Editing a minibinder against a Burkholderia DUF86 protein

The target is a DUF86 domain-containing protein from Burkholderia: MVVAKSRQELCAFIADSIHMIVHGHIQGYDFSSFKVDPRAQDAVIYRLAVIGETANLLLKTYPVEIGRVEGLKRLLLLSNGMRNILIHQHWNISLRIVRETVVRDLHHLASHIDKLEASNR

The starting minibinder is: QEEESEESAEERFFRSEATQLYPELMRAAGGAEGGKASPEQEEQVRAYFREVVDIDPEIREIYNADPERFKRLEDAFIEMLNQ

Modelled complex:
């Protein structure tokens, strides 16, 4: 693709995807209910993969800006790494850890994305 | 930039954020069950570093300086994961 997405567009896409997972696809689920709902599982896994792809683009395109927000590079590397695992090991993925990662790690990523947008020009 | 007084490529590789994060990713994704590497897990590690070379300037510099050494660093890392 010749036209690159802006940093703000990529950040908004990550924030929107996190919102869809946290307030839509996983909301109201414990592990027992998540484990037996393939529609929720697929929605969460798909959105995590999309977040990871977008993290990849941010890392490639805006490395200097990312470096200005402490901890953001690490979270984007984790998001990209999660996508890699989901794509290559989807049949062996621990659904419990997927759910727990969503609940724990996505809040941190959202917070750091907000800091990037608030602190940069 | 080029010839800064830096530690060896091996030290830089193993201390990098990207390398240190991989065991955390494996644990979070439920990997390493059974305690032994599988061909799928080894392919996953190599695919991970191929992407990291593309997105992390520190790792990319190590790779570009000596791609054959980088492959040996990956092999050493895979060996460490299997212990």
């Amino acid at each position: 693709m010749v036209v690159a997405k802006s940093r703000q567009e990529l950040c908004a896409f990550i924030a929107d995807s996190i919102h869809m997972i946290v307030h839509g696809h996983i909301q109201g689920y414990d592990f027992s209910s998540f484990k037996v709902d393939p529609r929720a599982q697929d929605a969460v896994i798909y959105r995590l993969a999309v977040i990871g792809e977008t993290a990849n683009l941010l890392l490639k395109t805006y490395p200097v800006e990312i470096g200005r927000v402490e901890g953001l590079k690490r979270l984007l590397l984790l998001s990209n790494g999660m996508r890699n695992i989901l794509i290559h090991q989807h049949w062996n993925i621990s659904l419990r850890i997927v759910r727990e990662t969503v609940v724990r790690d996505l809040h941190h990523l959202a917070s750091h994305i907000d800091k990037l947008e608030a602190s940069n020009r | 930039q080029e010839e800064e007084s830096e530690e060896s490529a091996e030290e830089r590789f193993f201390r990098s954020e990207a390398t240190q994060l991989y065991p955390e990713l494996m644990r979070a994704a439920g990997g390493a069950e059974g305690g032994k590497a599988s061909p799928e897990q080894e392919e996953q590690v190599r695919a991970y570093f191929r992407e990291v070379v593309d997105i992390d300037p520190e790792i990319r510099e190590i790779y570009n300086a000596d791609p054959e050494r980088f492959k040996r660093l990956e092999d050493a890392f895979i060996e460490m994961l299997n212990q």

All structures and binding outcomes here are computed, and none has been measured.

The starting design is the first template, the best design so far. Its opening variant combines Q44R and D56Q. Binder Q44, in helix 3, grazes target Q89, while the loop residue D56 forms a salt bridge with target K73. Predicted affinity decreases sharply, with no reliable binding pose, and the template stays. Neutral glutamine cannot form that salt bridge, which may matter, though the bulky arginine could also contribute.

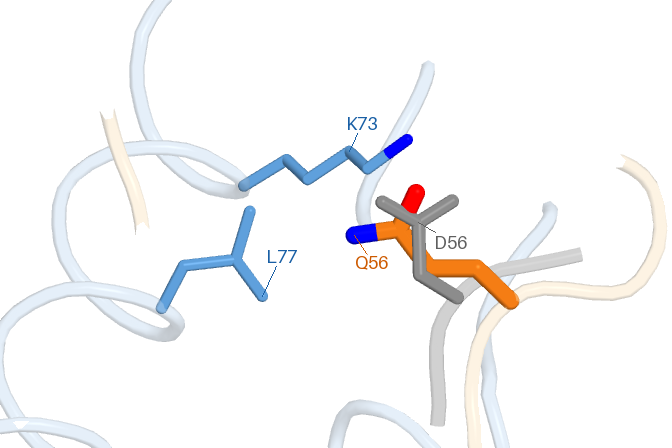
D56Q laid onto the template's pose near target K73 and L77, with the old side chain gray, the new one orange and target residues blue. The close-ups each come from a single predicted structure, whose polar contacts are dashed; the discussion ignores those that don't recur across predictions.

Next come L21V and M26V in helix 2. Binder L21 rests against target R74, L77 and L78, and M26 only brushes target I85. Predicted affinity increases, making this the new template. V21 keeps the same partners, and V26 reaches target W91. Binder A18 now meets target L77, and binder Y22 contacts target I85 and hydrogen-bonds to N84, while binder A29 and I55 lose some contacts. Smaller hydrophobic side chains may let the helix settle closer, but neither edit can be credited alone.

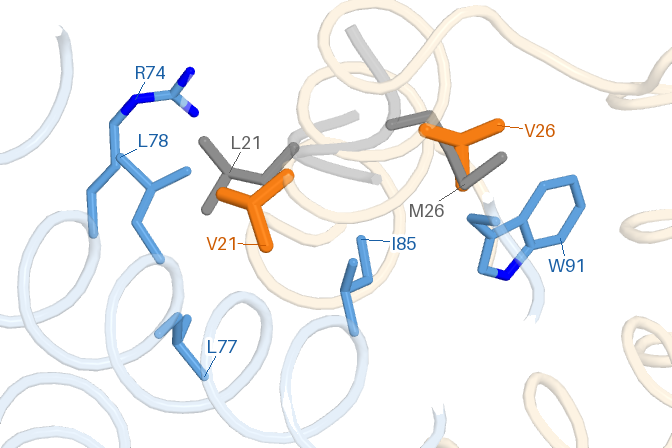
L21V and M26V with target R74, L77, L78, I85 and W91.

V45I and D66N follow. Binder V45, in helix 3, lightly touches target W91, and D66 sits in a loop with no lasting target contact. The pair brings a large decrease in predicted affinity and no trustworthy pose, so it is dropped. Such sparse contacts do not explain the result.

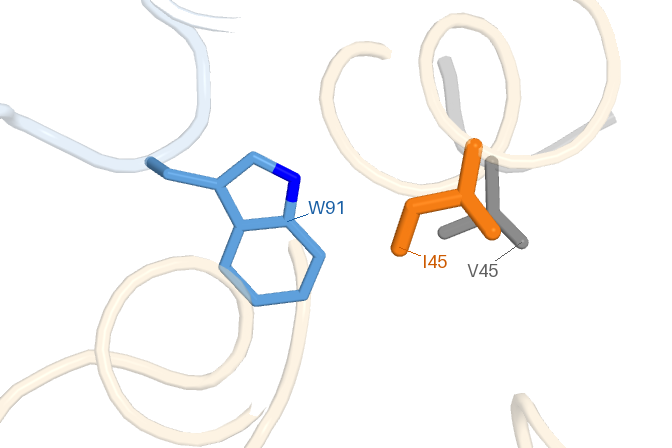
V45I laid onto the template's pose beside target W91.

Q44A and A47S both lie in helix 3. In this template, binder Q44 hydrogen-bonds to target N84 and the backbones of N84 and H90, and leans on H88 and H90. Binder A47 just reaches target N84. Predicted affinity decreases steeply, and the template is unchanged. A44 retains contact with target H88, while S47 touches H88 and hydrogen-bonds to N84. Binder Y22 and V26 let go of target W91, and binder E40 leaves H90. This variant alone cannot show which edit is costly.

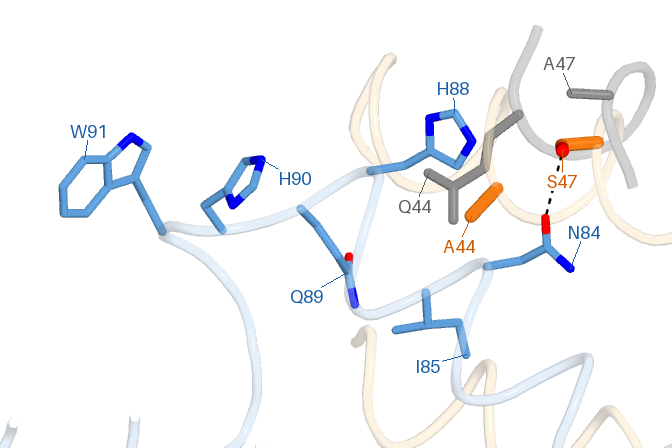
Q44A and A47S among target N84, I85, H88, Q89, H90 and W91.

E24F and D56S replace acidic binder residues: E24 in helix 2 pairs with target R74, and D56 with target K73. The outcome is a large decrease in predicted affinity, without a dependable pose, and neither edit is kept. Neutral side chains probably leave these positive target residues short of partners.

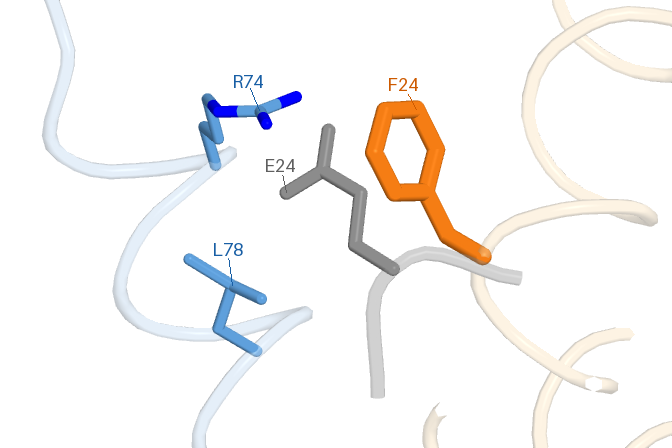
E24F laid onto the template's pose near target R74 and L78.

Another helix 3 variant joins Q41E to E51D. Binder Q41 hydrogen-bonds to the backbone of target H90 and lies against H90 and W91, while binder E51 makes a salt bridge with target R83. Predicted affinity decreases greatly, no clear pose emerges, and the template stands. Glutamate lacks glutamine's hydrogen-bond donor, and aspartate may be too short to reach R83.

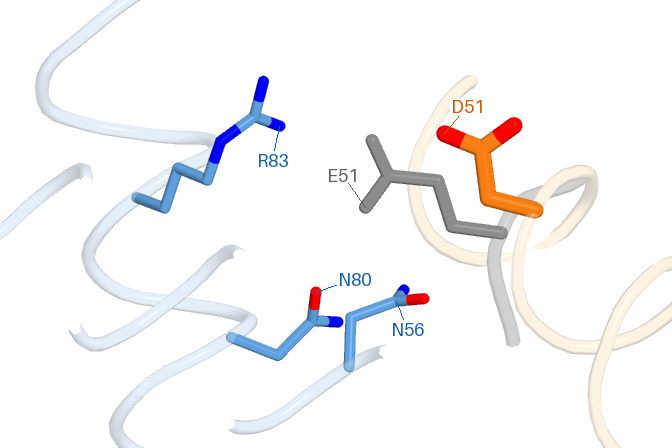
E51D laid onto the template's pose near target N56, N80 and R83.

A28N is paired with I55R. Binder A28, in helix 2, skims target I97, and I55, in helix 3, nestles against target N56, L59 and K60. With these edits, predicted affinity decreases heavily and the pose is unresolved, so both are discarded. Arginine plausibly fits poorly where isoleucine covered a leucine, especially beside a positive lysine.

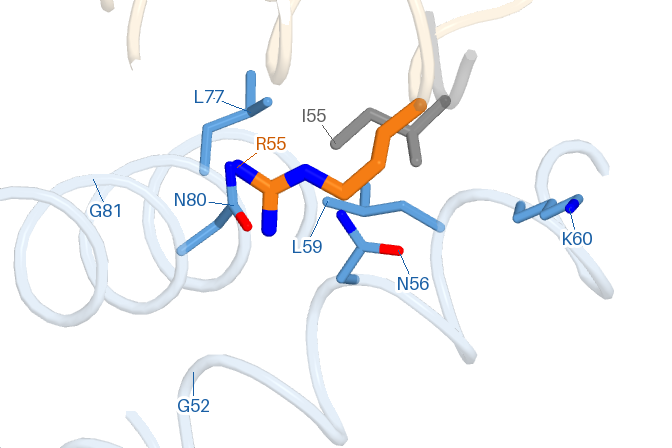
I55R laid onto the template's pose among target G52, N56, L59, K60, L77, N80 and G81.

E40L and E51Q remove negative charges from helix 3, where binder E40 touches target H90 and E51 pairs with target R83. Predicted affinity decreases, and the template remains. L40 finds no stable partner, and Q51 trades the salt bridge for hydrogen bonds to target N80 and N84. Binder A18 and V21 also lose target L77, and binder Y22 loses its bond to N84. The new bonds, along with fresh contacts elsewhere, apparently fail to compensate.

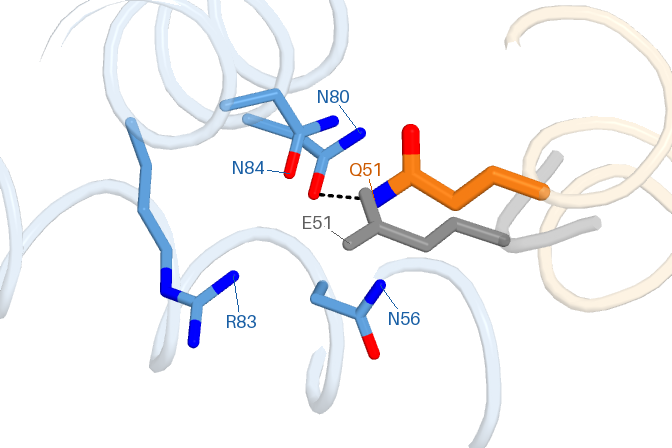
E51Q with target N56, N80, R83 and N84.

A18V and V26L enlarge side chains in helix 2. Binder A18 sits against target L77, and V26 against target W91. A steep decrease in predicted affinity follows, with no credible pose, and the edits are set aside. Both remain hydrophobic, so crowding is a possible cause.

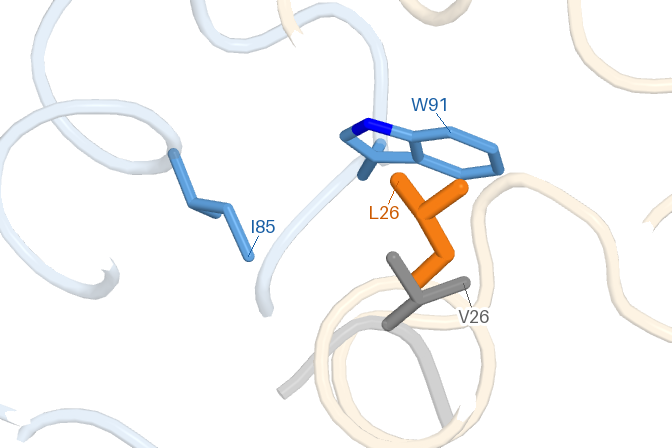
V26L laid onto the template's pose near target I85 and W91.

The next variant carries L25N and Q44L. Binder L25, in helix 2, covers target L78, G81, M82 and I85, while Q44 makes its hydrogen bonds around target N84 and H90. Predicted affinity decreases sharply and the pose is uncertain, leaving the template in place. Polar asparagine seems a poor match for the greasy patch under L25, though leucine's bulk at binder position 44 may also count.

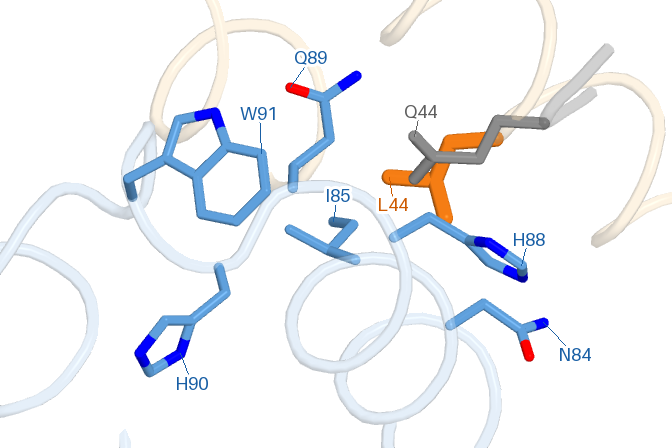
Q44L with target N84, I85, H88, Q89, H90 and W91.

E17R and Y48F span helices 2 and 3. Binder E17 lies along target R74, and Y48 rests on target G81 and N84. Here predicted affinity decreases by a wide margin, with no settled pose, so neither edit advances. An arginine facing R74 is likely repelled, but the effect of losing the tyrosine hydroxyl cannot be separated out.

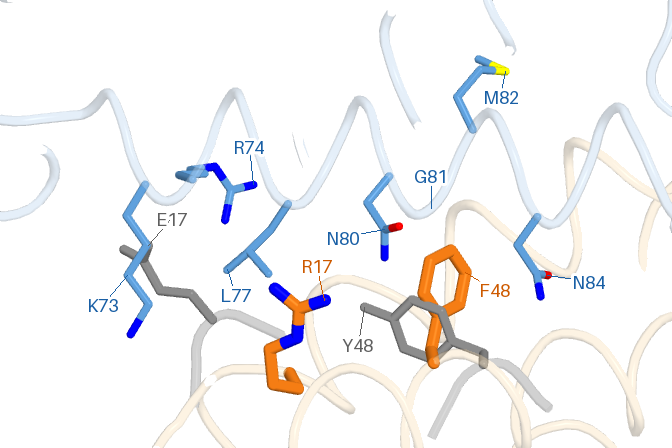
E17R and Y48F laid onto the template's pose near target K73, R74, L77, N80, G81, M82 and N84.

E40D and I55S shorten binder E40, which meets target H90, and I55, which meets target N56, L59 and K60. The decrease in predicted affinity is large, no pose is convincing, and the template holds. Serine, like arginine earlier, may be too polar to replace isoleucine against L59.

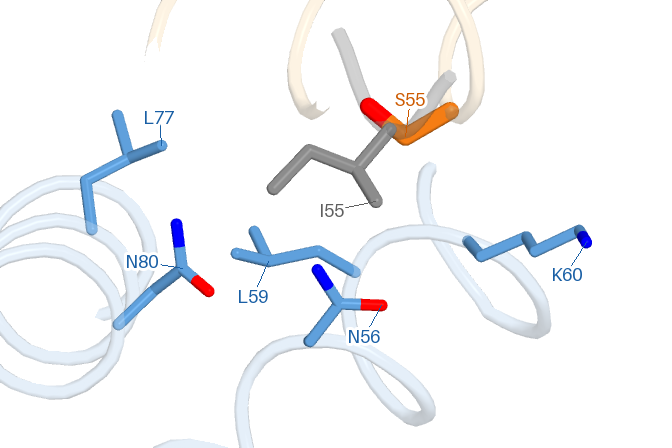
I55S laid onto the template's pose near target N56, L59, K60, L77 and N80.

E40R is tried with E51D, again changing the binder residues that face target H90 and R83. Predicted affinity decreases greatly, without a reliable pose, and the pair is dropped. Both variants containing D51 fare this way, suggesting that glutamate's reach matters, although each includes another edit.

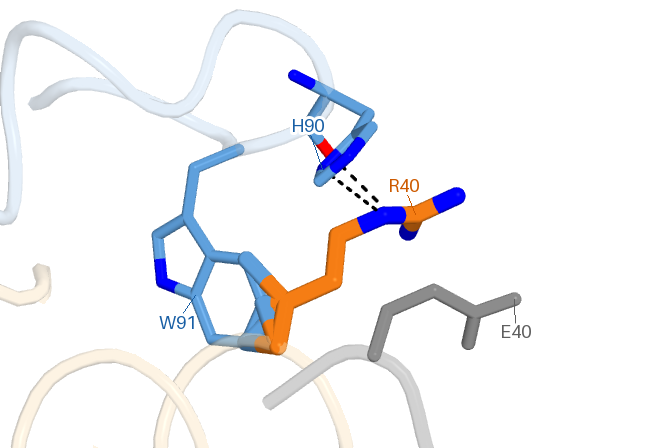
E40R beside target H90 and W91.

P23M is combined with Q44A. Binder P23, in helix 2, has no persistent target contact, while Q44 bonds to target N84 and H90 and touches H88. Predicted affinity increases, and this variant becomes the template. M23 also makes no steady contact. A44 fits against target H88 and Q89, with a backbone hydrogen bond to N84. Binder Q41 gains target Q89, A47 gains H88 and E51 bonds to N80, while binder Y22 and L25 shed some contacts.

Q44A also appeared with A47S, so the opposite outcomes point to its partners. Replacing proline may steady helix 2, serine at binder position 47 may be harmful, or both.

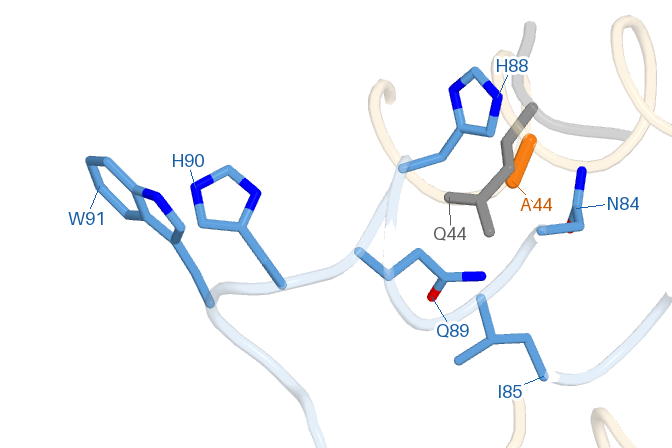
Q44A among target N84, I85, H88, Q89, H90 and W91.

E6D and R15K change a binder loop and helix 1, where neither residue regularly touches the target. Predicted affinity is essentially unchanged, and the template is retained. The replacements make no steady contacts either, and their preserved charges probably leave little to disturb.

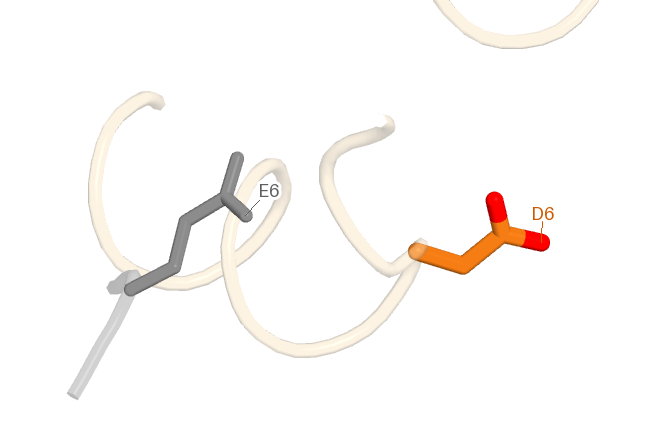
E6D with the template laid onto the variant's pose and no target residue close enough to draw.

A18E and E40K come next. Binder A18 sits against target L77, and E40 now only grazes target H88 and Q89. Predicted affinity decreases steeply, so the template stays. The pose shifts: E18 forms a salt bridge with target R74 and touches L75 and L78, while K40 reaches target W91. Binder F13 moves onto target R74 and L77, as binder E17 loses R74 and V21 loses both. The larger residue at position 18 may push helix 2 out of place, though K40 could share the blame.

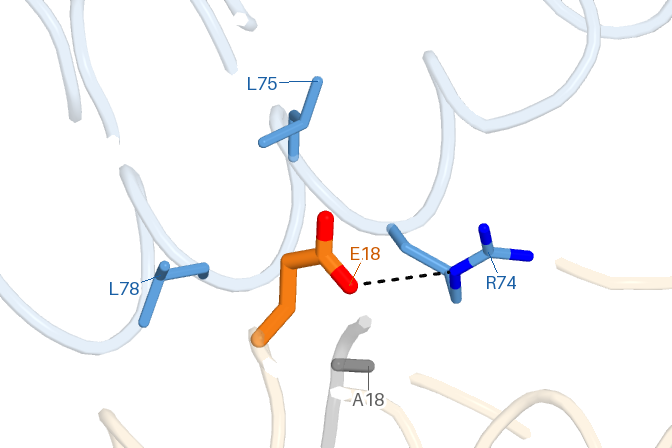
A18E near target R74, L75 and L78, with the template laid onto the variant's pose.

The best design carries L21V, P23M, M26V and Q44A, with a confidently modelled interface and predicted affinity far above the start: QEEESEESAEERFFRSEATQVYMELVRAAGGAEGGKASPEQEEAVRAYFREVVDIDPEIREIYNADPERFKRLEDAFIEMLNQ

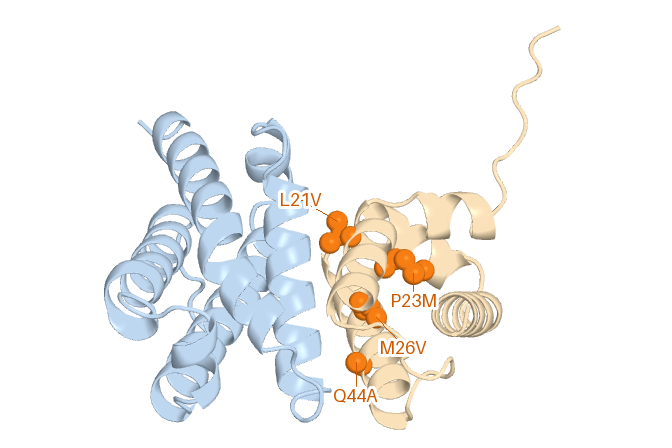
The final complex, with the target pale blue, the binder pale orange and side chains that differ from the start as orange spheres.

For this target, the predictions favor a compact hydrophobic face on binder helix 2: alanine at 18 and valine at 21 against target L77, and leucine at 25 over target G81, M82 and I85. Binder Y22 and Y48 cover target G81, with Y22 also bonding to N84. Helix 3 supplies alanines at 44 and 47 against target H88, glutamine at 41 by Q89, and isoleucine at 55 against L59 and K60. Acidic residues meet the target's positive charges, with binder E17 and E24 at R74, E51 at R83 and D56 at K73.

The predictions disfavor neutralizing, reversing or shortening those acids, enlarging binder positions 18 or 26, and putting polar residues at 25 or 55. Every variant replacing binder E40 also has lower predicted affinity, despite that residue's light contacts. Because all edits came in pairs, these preferences for individual positions remain inferences.